# Shaping a minibinder for a TfoX family protein

How does a small protein grip a surface where oily side chains lie among positive charges? This site on a bacterial TfoX family protein mixes aromatic rings and methionines with lysines and arginines, so a binder must cover nonpolar surface while leaving polar groups with partners or with water.

Target sequence: MLTPEAVERLLATLNAARPVASRKMFGGVGLYCDGAFFGVIDDDLLYLKSDAETDPTYDGEDAAPWVLPQGPMPYRQIVPAILADSEKLGERIDMAVEIWRRKNAKKKPRQGK

Starting binder: SELERLVEILLKIVKKDVESVEKMPDGSYEFKFVKGDKVAIIKIISATTWELYENGKFIKRVEGVPGIATEILEDIMDFLR

Computed backbone of the complex, before any changes:
């Protein structure tokens, strides 16, 4: 479920930290920075991509995973304390973008040529 | 079946974004996504095997991976951006 005003505030908060584009999908909002899909907004909460290297940081904050009907996705909630700190939020966006870049740097391009 | 459970779960997630879903004569399911002039087809062959096509061109095949929904959803997200 998405509240338009809450989504607008989250997007403004994100853009204060890094340039972020958005698109509705899967009943939520997909988030992109410099072409990298790095996060989602779902049920008025912000989730950023995480992997085995960054999961311990989120575990230390009790950050919930993003859960879909198939089960948990590799994304973790940005808790209010991080949302309120633009410098820390920017660092978390950078972490999520780097995960996307590492995954895509090691794969063949989507179109092969 | 496992294939049909996977298809039902994916459809619940993507139903407002997917252009069409077809069950093919060979038993696979094809999810079609459209963005402008671009078309992506996710062909789900089994609970562990799927293929991606873009504008009719084969892009990749993924085999033998349990829990494929996450990777499929991420490829859809990348296509739709």
């Amino acid at each position: 479920m998405l509240t338009p005003e809450a989504v607008e505030r989250l997007l403004a908060t994100l853009n204060a930290a890094r340039p972020v584009a958005s698109r509705k999908m899967f009943g939520g909002v997909g988030l992109y920075c410099d072409g990298a899909f790095f996060g989602v907004i779902d049920d008025d909460l912000l989730y950023l991509k995480s992997d085995a290297e960054t999961d311990p940081t989120y575990d230390g904050e009790d950050a919930a995973p993003w859960v879909l009907p198939q089960g948990p996705m590799p994304y973790r909630q940005i808790v209010p304390a991080i949302l309120a700190d633009s410098e820390k939020l920017g660092e978390r966006i950078d972490m999520a973008v780097e995960i996307w870049r590492r995954k895509n740097a090691k794969k063949k391009p989507r179109q092969g040529k | 079946s496992e294939l049909e459970r996977l298809v039902e779960i994916l459809l619940k997630i993507v139903k407002k974004d997917v252009e069409s879903v077809e069950k093919m004569p060979d038993g696979s399911y094809e999810f079609k996504f459209v963005k402008g002039d671009k078309v992506a087809i996710i062909k789900i062959i089994s609970a562990t095997t799927w293929e991606l096509y873009e504008n009719g061109k084969f892009i990749k095949r993924v085999e033998g991976v349990p829990g494929i929904a996450t990777e499929i959803l991420e490829d859809i997200m990348d296509f739709l951006r």

All structures and outcomes here come from a structural model and, though plausible, have not been checked by experiment. Each step mutates the parent, the best binder so far, and its mutations are carried forward only if the variant becomes the new parent.

## The chain end and the helical face

What happens when Arg81, the binder's last residue, changes to Lys? The arginine rests against target Tyr32 and hydrogen-bonds to the backbone of target Gly35. Predicted binding is about the same, so the parent stays. Lysine keeps the Tyr32 contact but loses the hydrogen bond, which suggests that this bond contributes little.

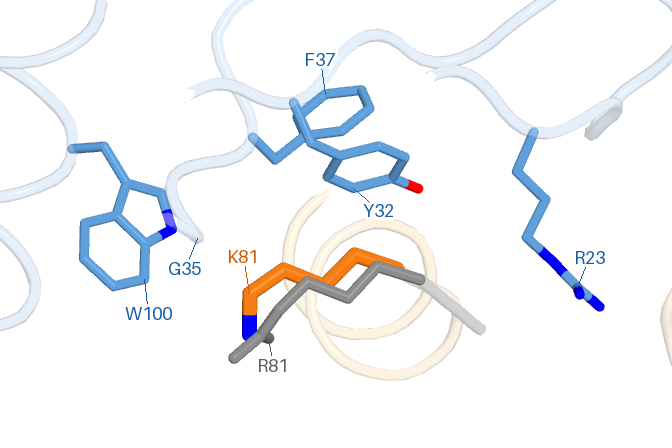
Arg81 to Lys, with the old side chain gray, the new one orange, and target residues including Tyr32 and Gly35 blue. Only one of the repeated predictions is pictured each time, with dashes for its possible hydrogen bonds; only those that persist from model to model count as bonds in the text.

Does it matter if Ile76, in the second helix, is shortened to Val? The isoleucine lies against target Phe26. The variant is predicted to bind far more weakly, and the model cannot place it reliably. Valine is just one carbon smaller, so a close fit to the ring may be essential here.

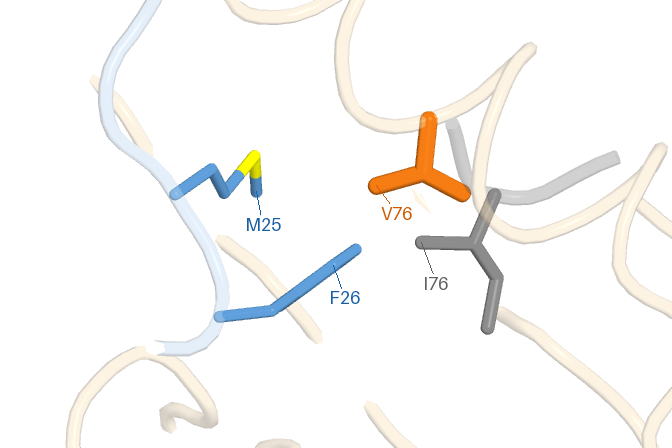
Ile76 to Val, beside target Met25 and Phe26.

How does the same trim, Ile13 to Val, play out in the first helix? This isoleucine touches target Phe26, Leu68 and Pro69. The calculation shows no real preference, and Ile13 stays. Valine gives up Leu68 but still reaches Phe26 and Pro69, which apparently suffices.

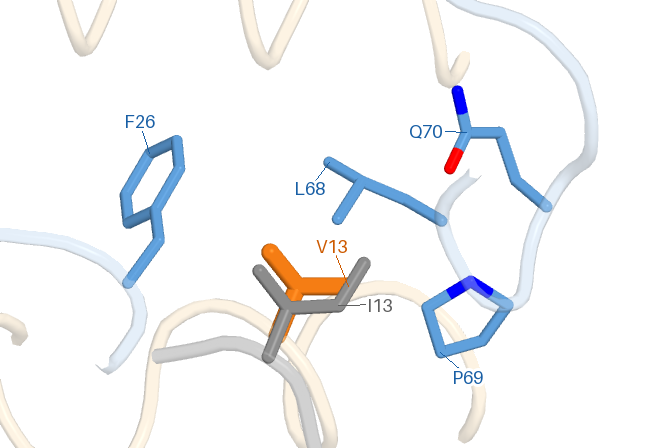
Ile13 to Val, with target Phe26, Leu68 and Pro69.

## Around target Gln70 and Tyr32

What comes of pairing Arg5 to Lys with Ala69 to Ile? Arg5, in the first helix, has no lasting target contact, while Ala69, in the second, meets target Gln70. The pair is predicted to bind more tightly and becomes the parent. Ile69 still meets Gln70 and Lys5 stays out of contact. The larger nonpolar side chain may cover the glutamine better, though neither mutation is tested alone.

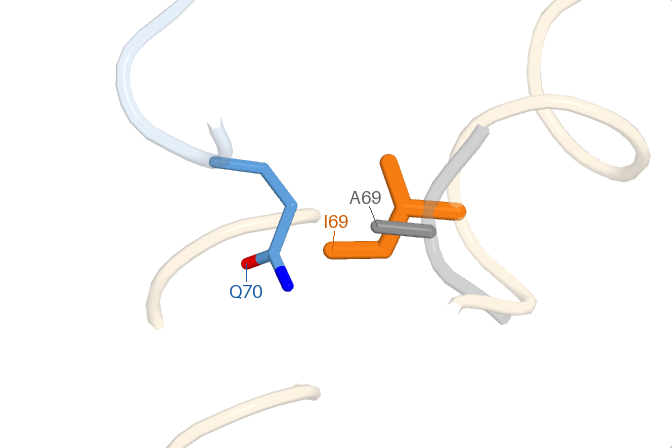
Ala69 to Ile, facing target Gln70.

Does shape matter when Ile69, resting on target Gln70, changes to its isomer Leu? The mutation is expected to hurt. Leucine still reaches Gln70, but binder Ile13, Leu73 and Met77 lose touch with target Pro69, Met73 and Trp66, respectively. Moving the branch point probably alters how both helices sit.

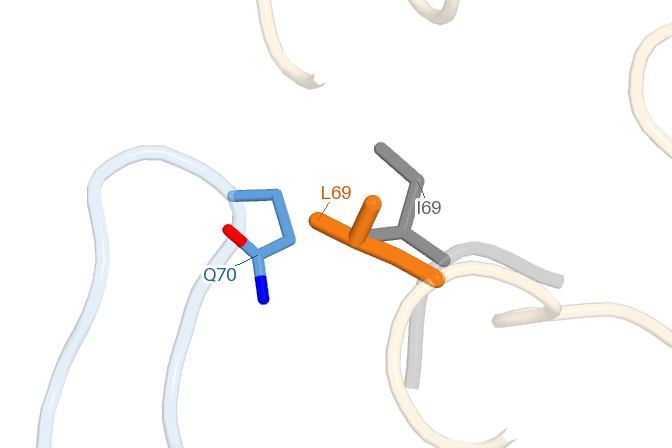
Ile69 to Leu, next to target Gln70.

What does a charge reversal, Arg81 to Glu, do at the chain end? In this parent, Arg81 touches target Tyr32 and Gly35 and makes a backbone hydrogen bond to target Arg23. The variant underperforms in silico. Glutamate retains Tyr32 and Gly35 but loses the bond to Arg23, perhaps because an acid beside the terminal carboxylate shifts the chain end.

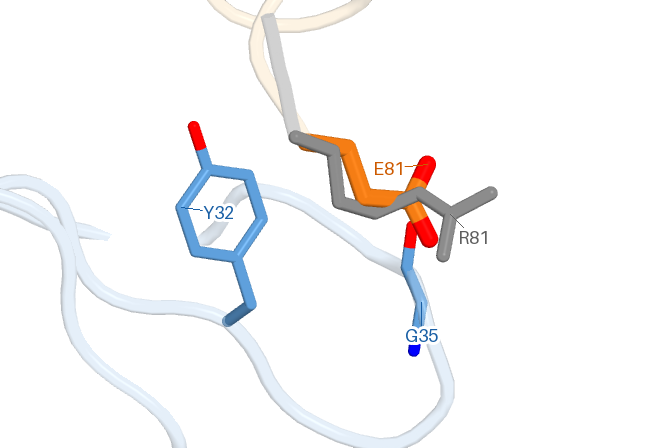
Arg81 to Glu, with target Tyr32 and Gly35.

How does the binder respond to Ile9 to Ser together with Glu71 to Tyr? Ile9, in the first helix, leans on target Gln70, and Glu71, in the second, only grazes target Lys103. The calculation strongly disfavors the pair. Ser9 hardly reaches Gln70, Tyr71 remains marginal, and contacts with target Pro69 and Trp66 disappear. Lost nonpolar bulk at position 9 is a plausible cause, but the tyrosine may share the blame.

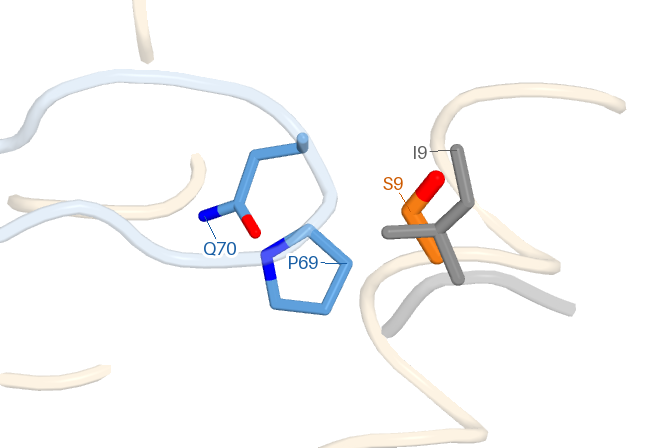
Ile9 to Ser, near target Pro69 and Gln70.

## The target's Phe26 loop and its surroundings

What if Asp17, in the first helix, changes to Gly? The aspartate touches target Met25 and Phe26 and hydrogen-bonds to the Phe26 backbone. Removing its side chain is predicted to stabilize the complex, and Gly17 joins the parent. Glycine scarcely meets Phe26, but binder Phe33 now reaches that ring, while binder Glu74 and Met77 gain contact with target Phe37 and Tyr32. Other contacts vanish, so the benefit may come from a general resettling.

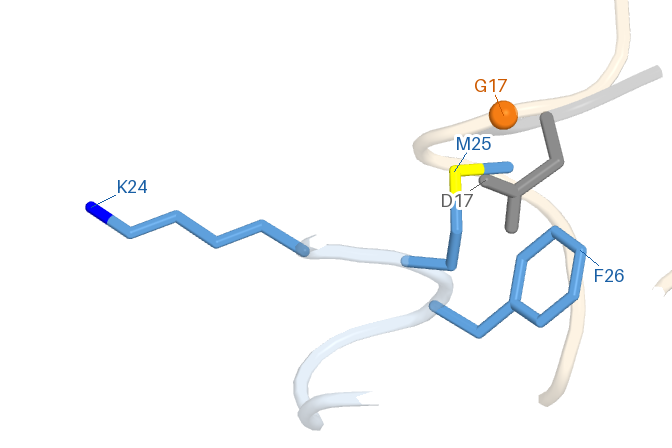
Asp17 to Gly, alongside target Lys24, Met25 and Phe26.

Where do Val14 to Ile and Glu54 to Lys lead? Val14, in the first helix, touches target Phe26, and Glu54, on the fourth strand, brushes target Arg110. Together they are predicted to destabilize the complex severely, leaving no dependable binding geometry. Crowding at Phe26 and repulsion from Arg110 are both possible, and this step cannot separate them.

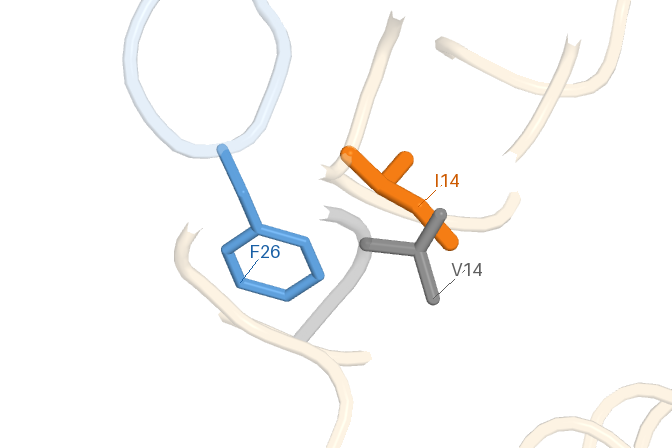
Val14 to Ile, beside target Phe26.

What follows from Gly17 to Asp combined with Asp78 to Glu? Gly17 has only a glancing contact with target Phe26, while Asp78, in the second helix, hydrogen-bonds to target Trp100. This variant is predicted to bind more weakly. Asp17 regains its former contacts, binder Phe33 leaves Phe26, and Glu78 keeps the bond to Trp100. Undoing the glycine mutation could explain the loss, so the longer acid is not necessarily at fault.

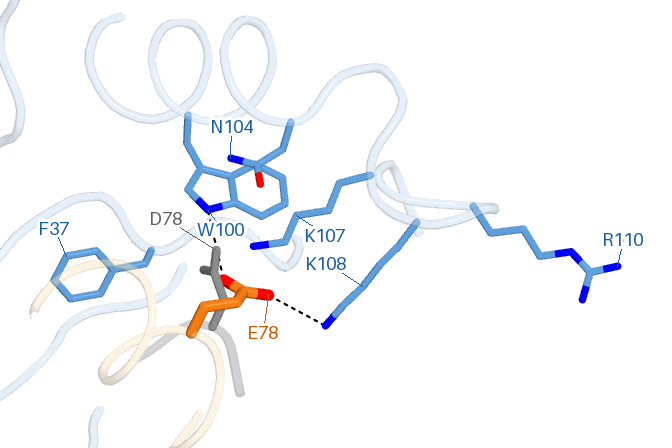
Asp78 to Glu, with target residues including Phe37, Trp100 and Asn104.

How does the second helix take Ile69 to Phe plus Ile76 to Pro? These isoleucines contact target Gln70 and Phe26, respectively. The pair is expected to hurt badly, and no trustworthy complex emerges. Proline lacks the backbone hydrogen-bond donor that a helix uses and probably distorts this one, although the bulky ring at 69 may also interfere.

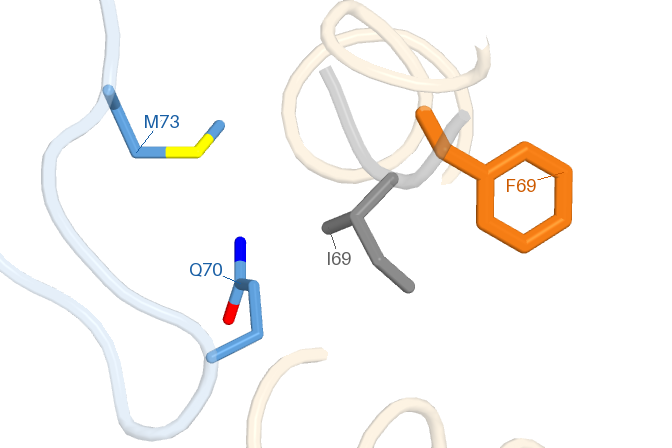
Ile69 to Phe, laid onto the parent's pose near target Gln70 and Met73.

What is the effect of Lys35 to Arg alongside Ile76 to Lys? Lys35, on the second strand, sits near the similarly charged target Arg23, and Ile76 covers target Phe26. The variant falls far below the parent in silico, with its placement unresolved. A charge in a nonpolar contact is the likelier problem, since even valine at 76 is poorly tolerated, but Arg35 is not tested separately.

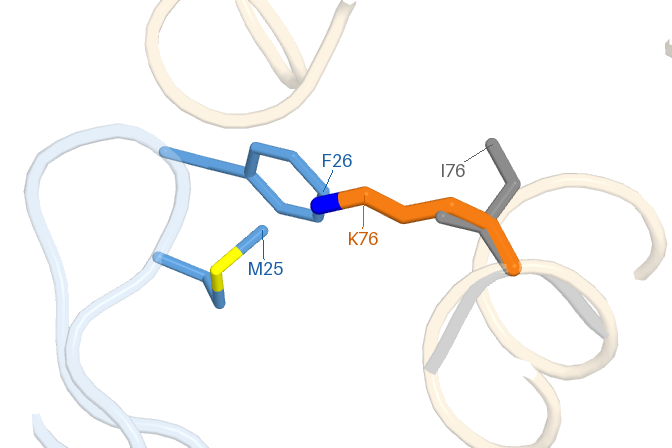
Ile76 to Lys, overlaid on the parent's pose by target Met25 and Phe26.

What results from changing Met77 to Ala in the second helix? Methionine touches target Met25, Phe26, Tyr32 and Phe37, and its backbone hydrogen-bonds to Tyr32. The calculation favors the mutation, which enters the parent. Alanine keeps Phe26, Phe37 and the hydrogen bond. A methyl group may seat the helix adequately without the cost of immobilizing a long, flexible side chain.

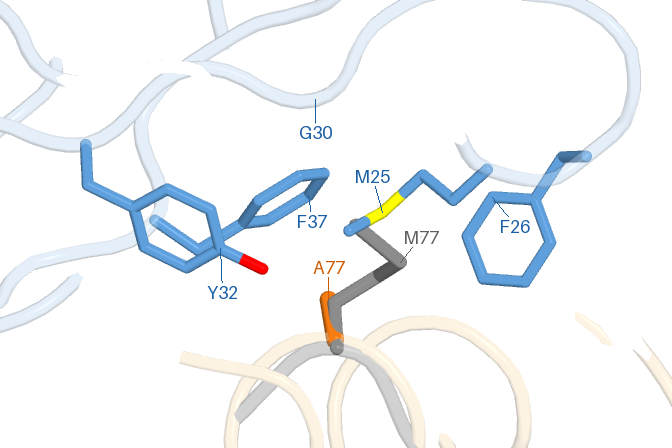
Met77 to Ala, among target Met25, Phe26, Tyr32 and Phe37.

How do Lys15 to Ser and Gly17 to Asp fare in this background? Neither first-helix residue now holds a persistent target contact. The variant is predicted to bind far more tightly and becomes the parent. Asp17 touches target Met25 and hydrogen-bonds to the backbone of target Phe26, while Ser15 stays out of contact. Because glycine outperforms aspartate in the earlier background, the value of Asp17 may depend on Ala77 or Ser15, or the serine may help indirectly.

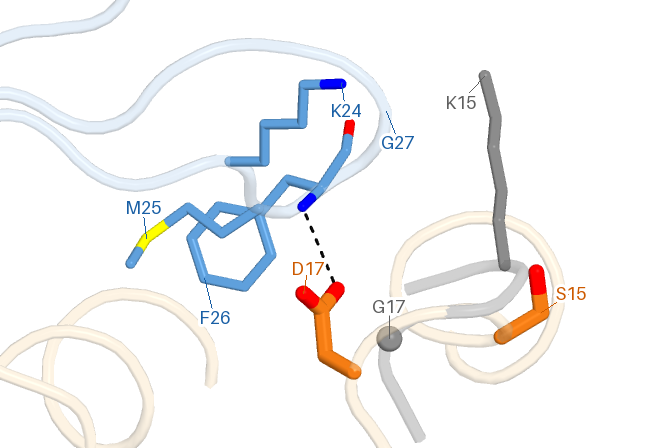
Gly17 to Asp and Lys15 to Ser, with target Lys24 through Gly27.

What does an aromatic ring bring when Ile13 changes to Phe? The isoleucine spans target Phe26, Leu68 and Pro69. The mutation is predicted to destabilize the complex. Phenylalanine retains only Leu68, suggesting that a rigid ring fits poorly in a space that accepts isoleucine or valine.

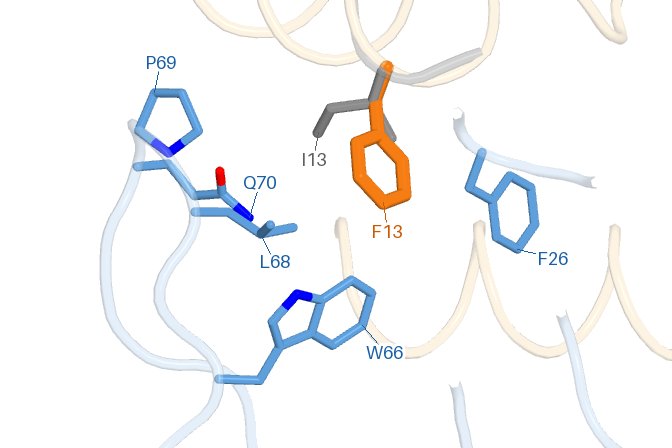
Ile13 to Phe, amid target Phe26, Trp66, Leu68 and Pro69.

## The binder's sheet and the edges of the site

Does Lys38 to Asn, on the third strand, make a difference? The lysine has no regular partner on the target. Predicted binding is essentially unchanged, and the parent is retained. Asparagine finds no partner either, as expected for a position outside the interface.

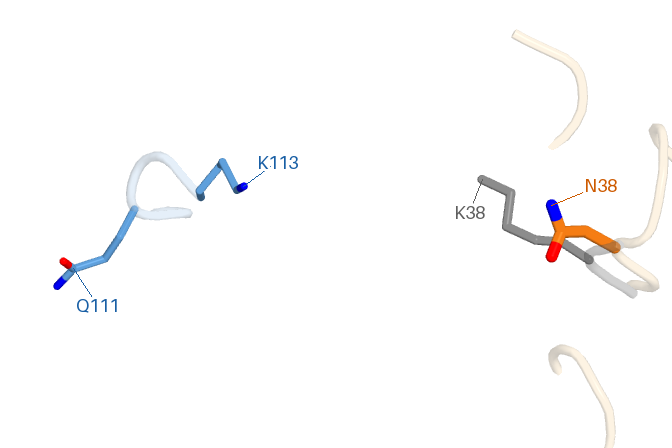
Lys38 to Asn, with target Gln111 and Lys113.

What about Lys38 to Glu together with Glu71 to Pro? Neither original residue engages the target consistently. The calculation rates the pair about level with the parent, which stays. Both new residues also remain out of contact. Proline is probably tolerated because position 71 lies near the start of its helix, where it disrupts less hydrogen bonding.

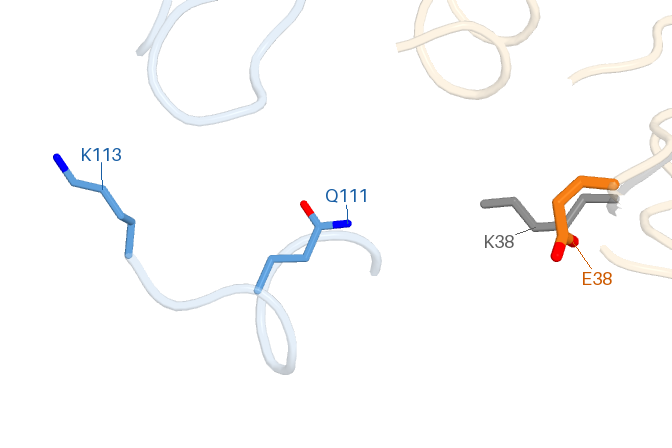
Lys38 to Glu, shown with target Gln111 and Lys113.

What changes with Leu52 to Tyr and Glu54 to Tyr on the fourth strand? Leu52 skims target Arg110, while Glu54 lies against it and forms a salt bridge. The pair is expected neither to help nor to hurt, and is not kept. Neither tyrosine holds on to the target, so the bridge seems dispensable, as ion pairs exposed to water often are.

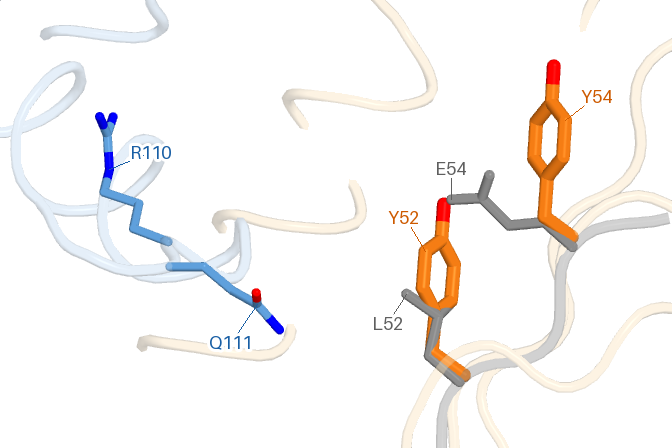
Glu54 to Tyr and Leu52 to Tyr, with target Arg110 and Gln111.

How does Glu54 to Ala combine with Ile69 to Phe? Glu54 pairs with target Arg110, and Ile69 sits against target Gln70. The variant is predicted to bind far more weakly, and its position on the target is uncertain. Suspicion falls on Phe69, since the salt bridge appears expendable and even leucine at 69 is disfavored, but phenylalanine is never tried alone.

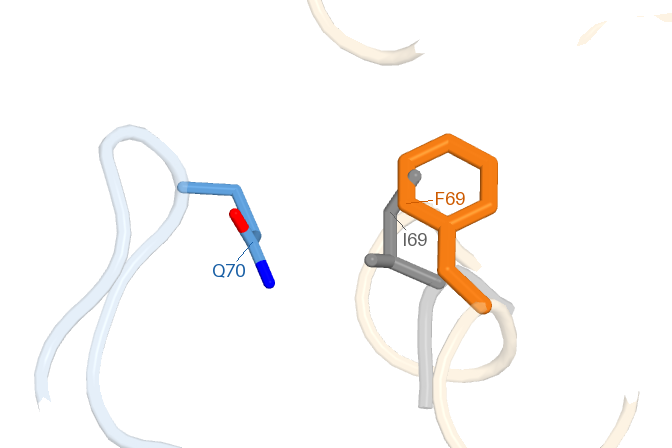
Ile69 to Phe, superimposed on the parent's pose beside target Gln70.

## The whole interface

The best design carries Arg5 to Lys, Lys15 to Ser, Ala69 to Ile and Met77 to Ala, with Asp17 restored. It is predicted to bind far more tightly than the starting binder, and its interface is modelled with confidence.

Final binder: SELEKLVEILLKIVSKDVESVEKMPDGSYEFKFVKGDKVAIIKIISATTWELYENGKFIKRVEGVPGIITEILEDIADFLR

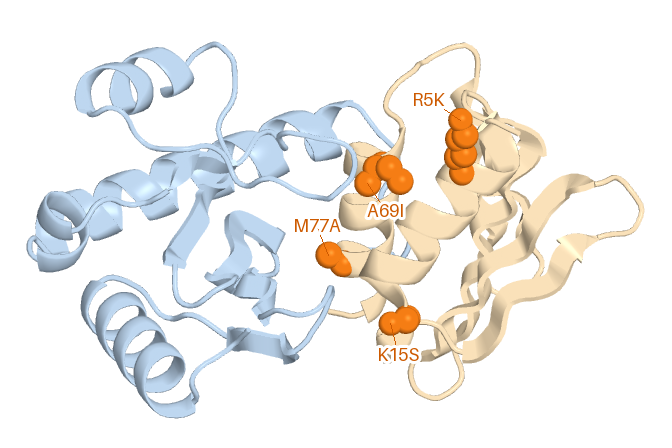
The final complex, with the target pale blue, the binder pale orange, and side chains that differ from the start as orange spheres.

The predictions favor a binder whose helices surround target Phe26 with aliphatic side chains: Ile13, Val14, Leu73 and especially Ile76. They prefer a small Ala77 against target Phe26 and Phe37, and the best design places Ile9 and Ile69 against target Gln70.

Polar contacts frame this core. Binder Asp17 bonds to the backbone of target Phe26, though its benefit appears to depend on context. Binder Glu74 pairs with target Lys49 and Lys103, and binder Asp78 with target Trp100, but neither is tested alone. At binder position 81, a positive side chain is favored over an acid, while positions 38, 52, 54 and 71 each accept at least some change.

The calculations argue against shrinking Ile76, putting a ring at 13 or using leucine at 69. Less directly, through paired mutations, they also disfavor proline or lysine at 76, phenylalanine at 69, serine at 9 and isoleucine at 14. Across this site, they favor a close match of shape over added bulk.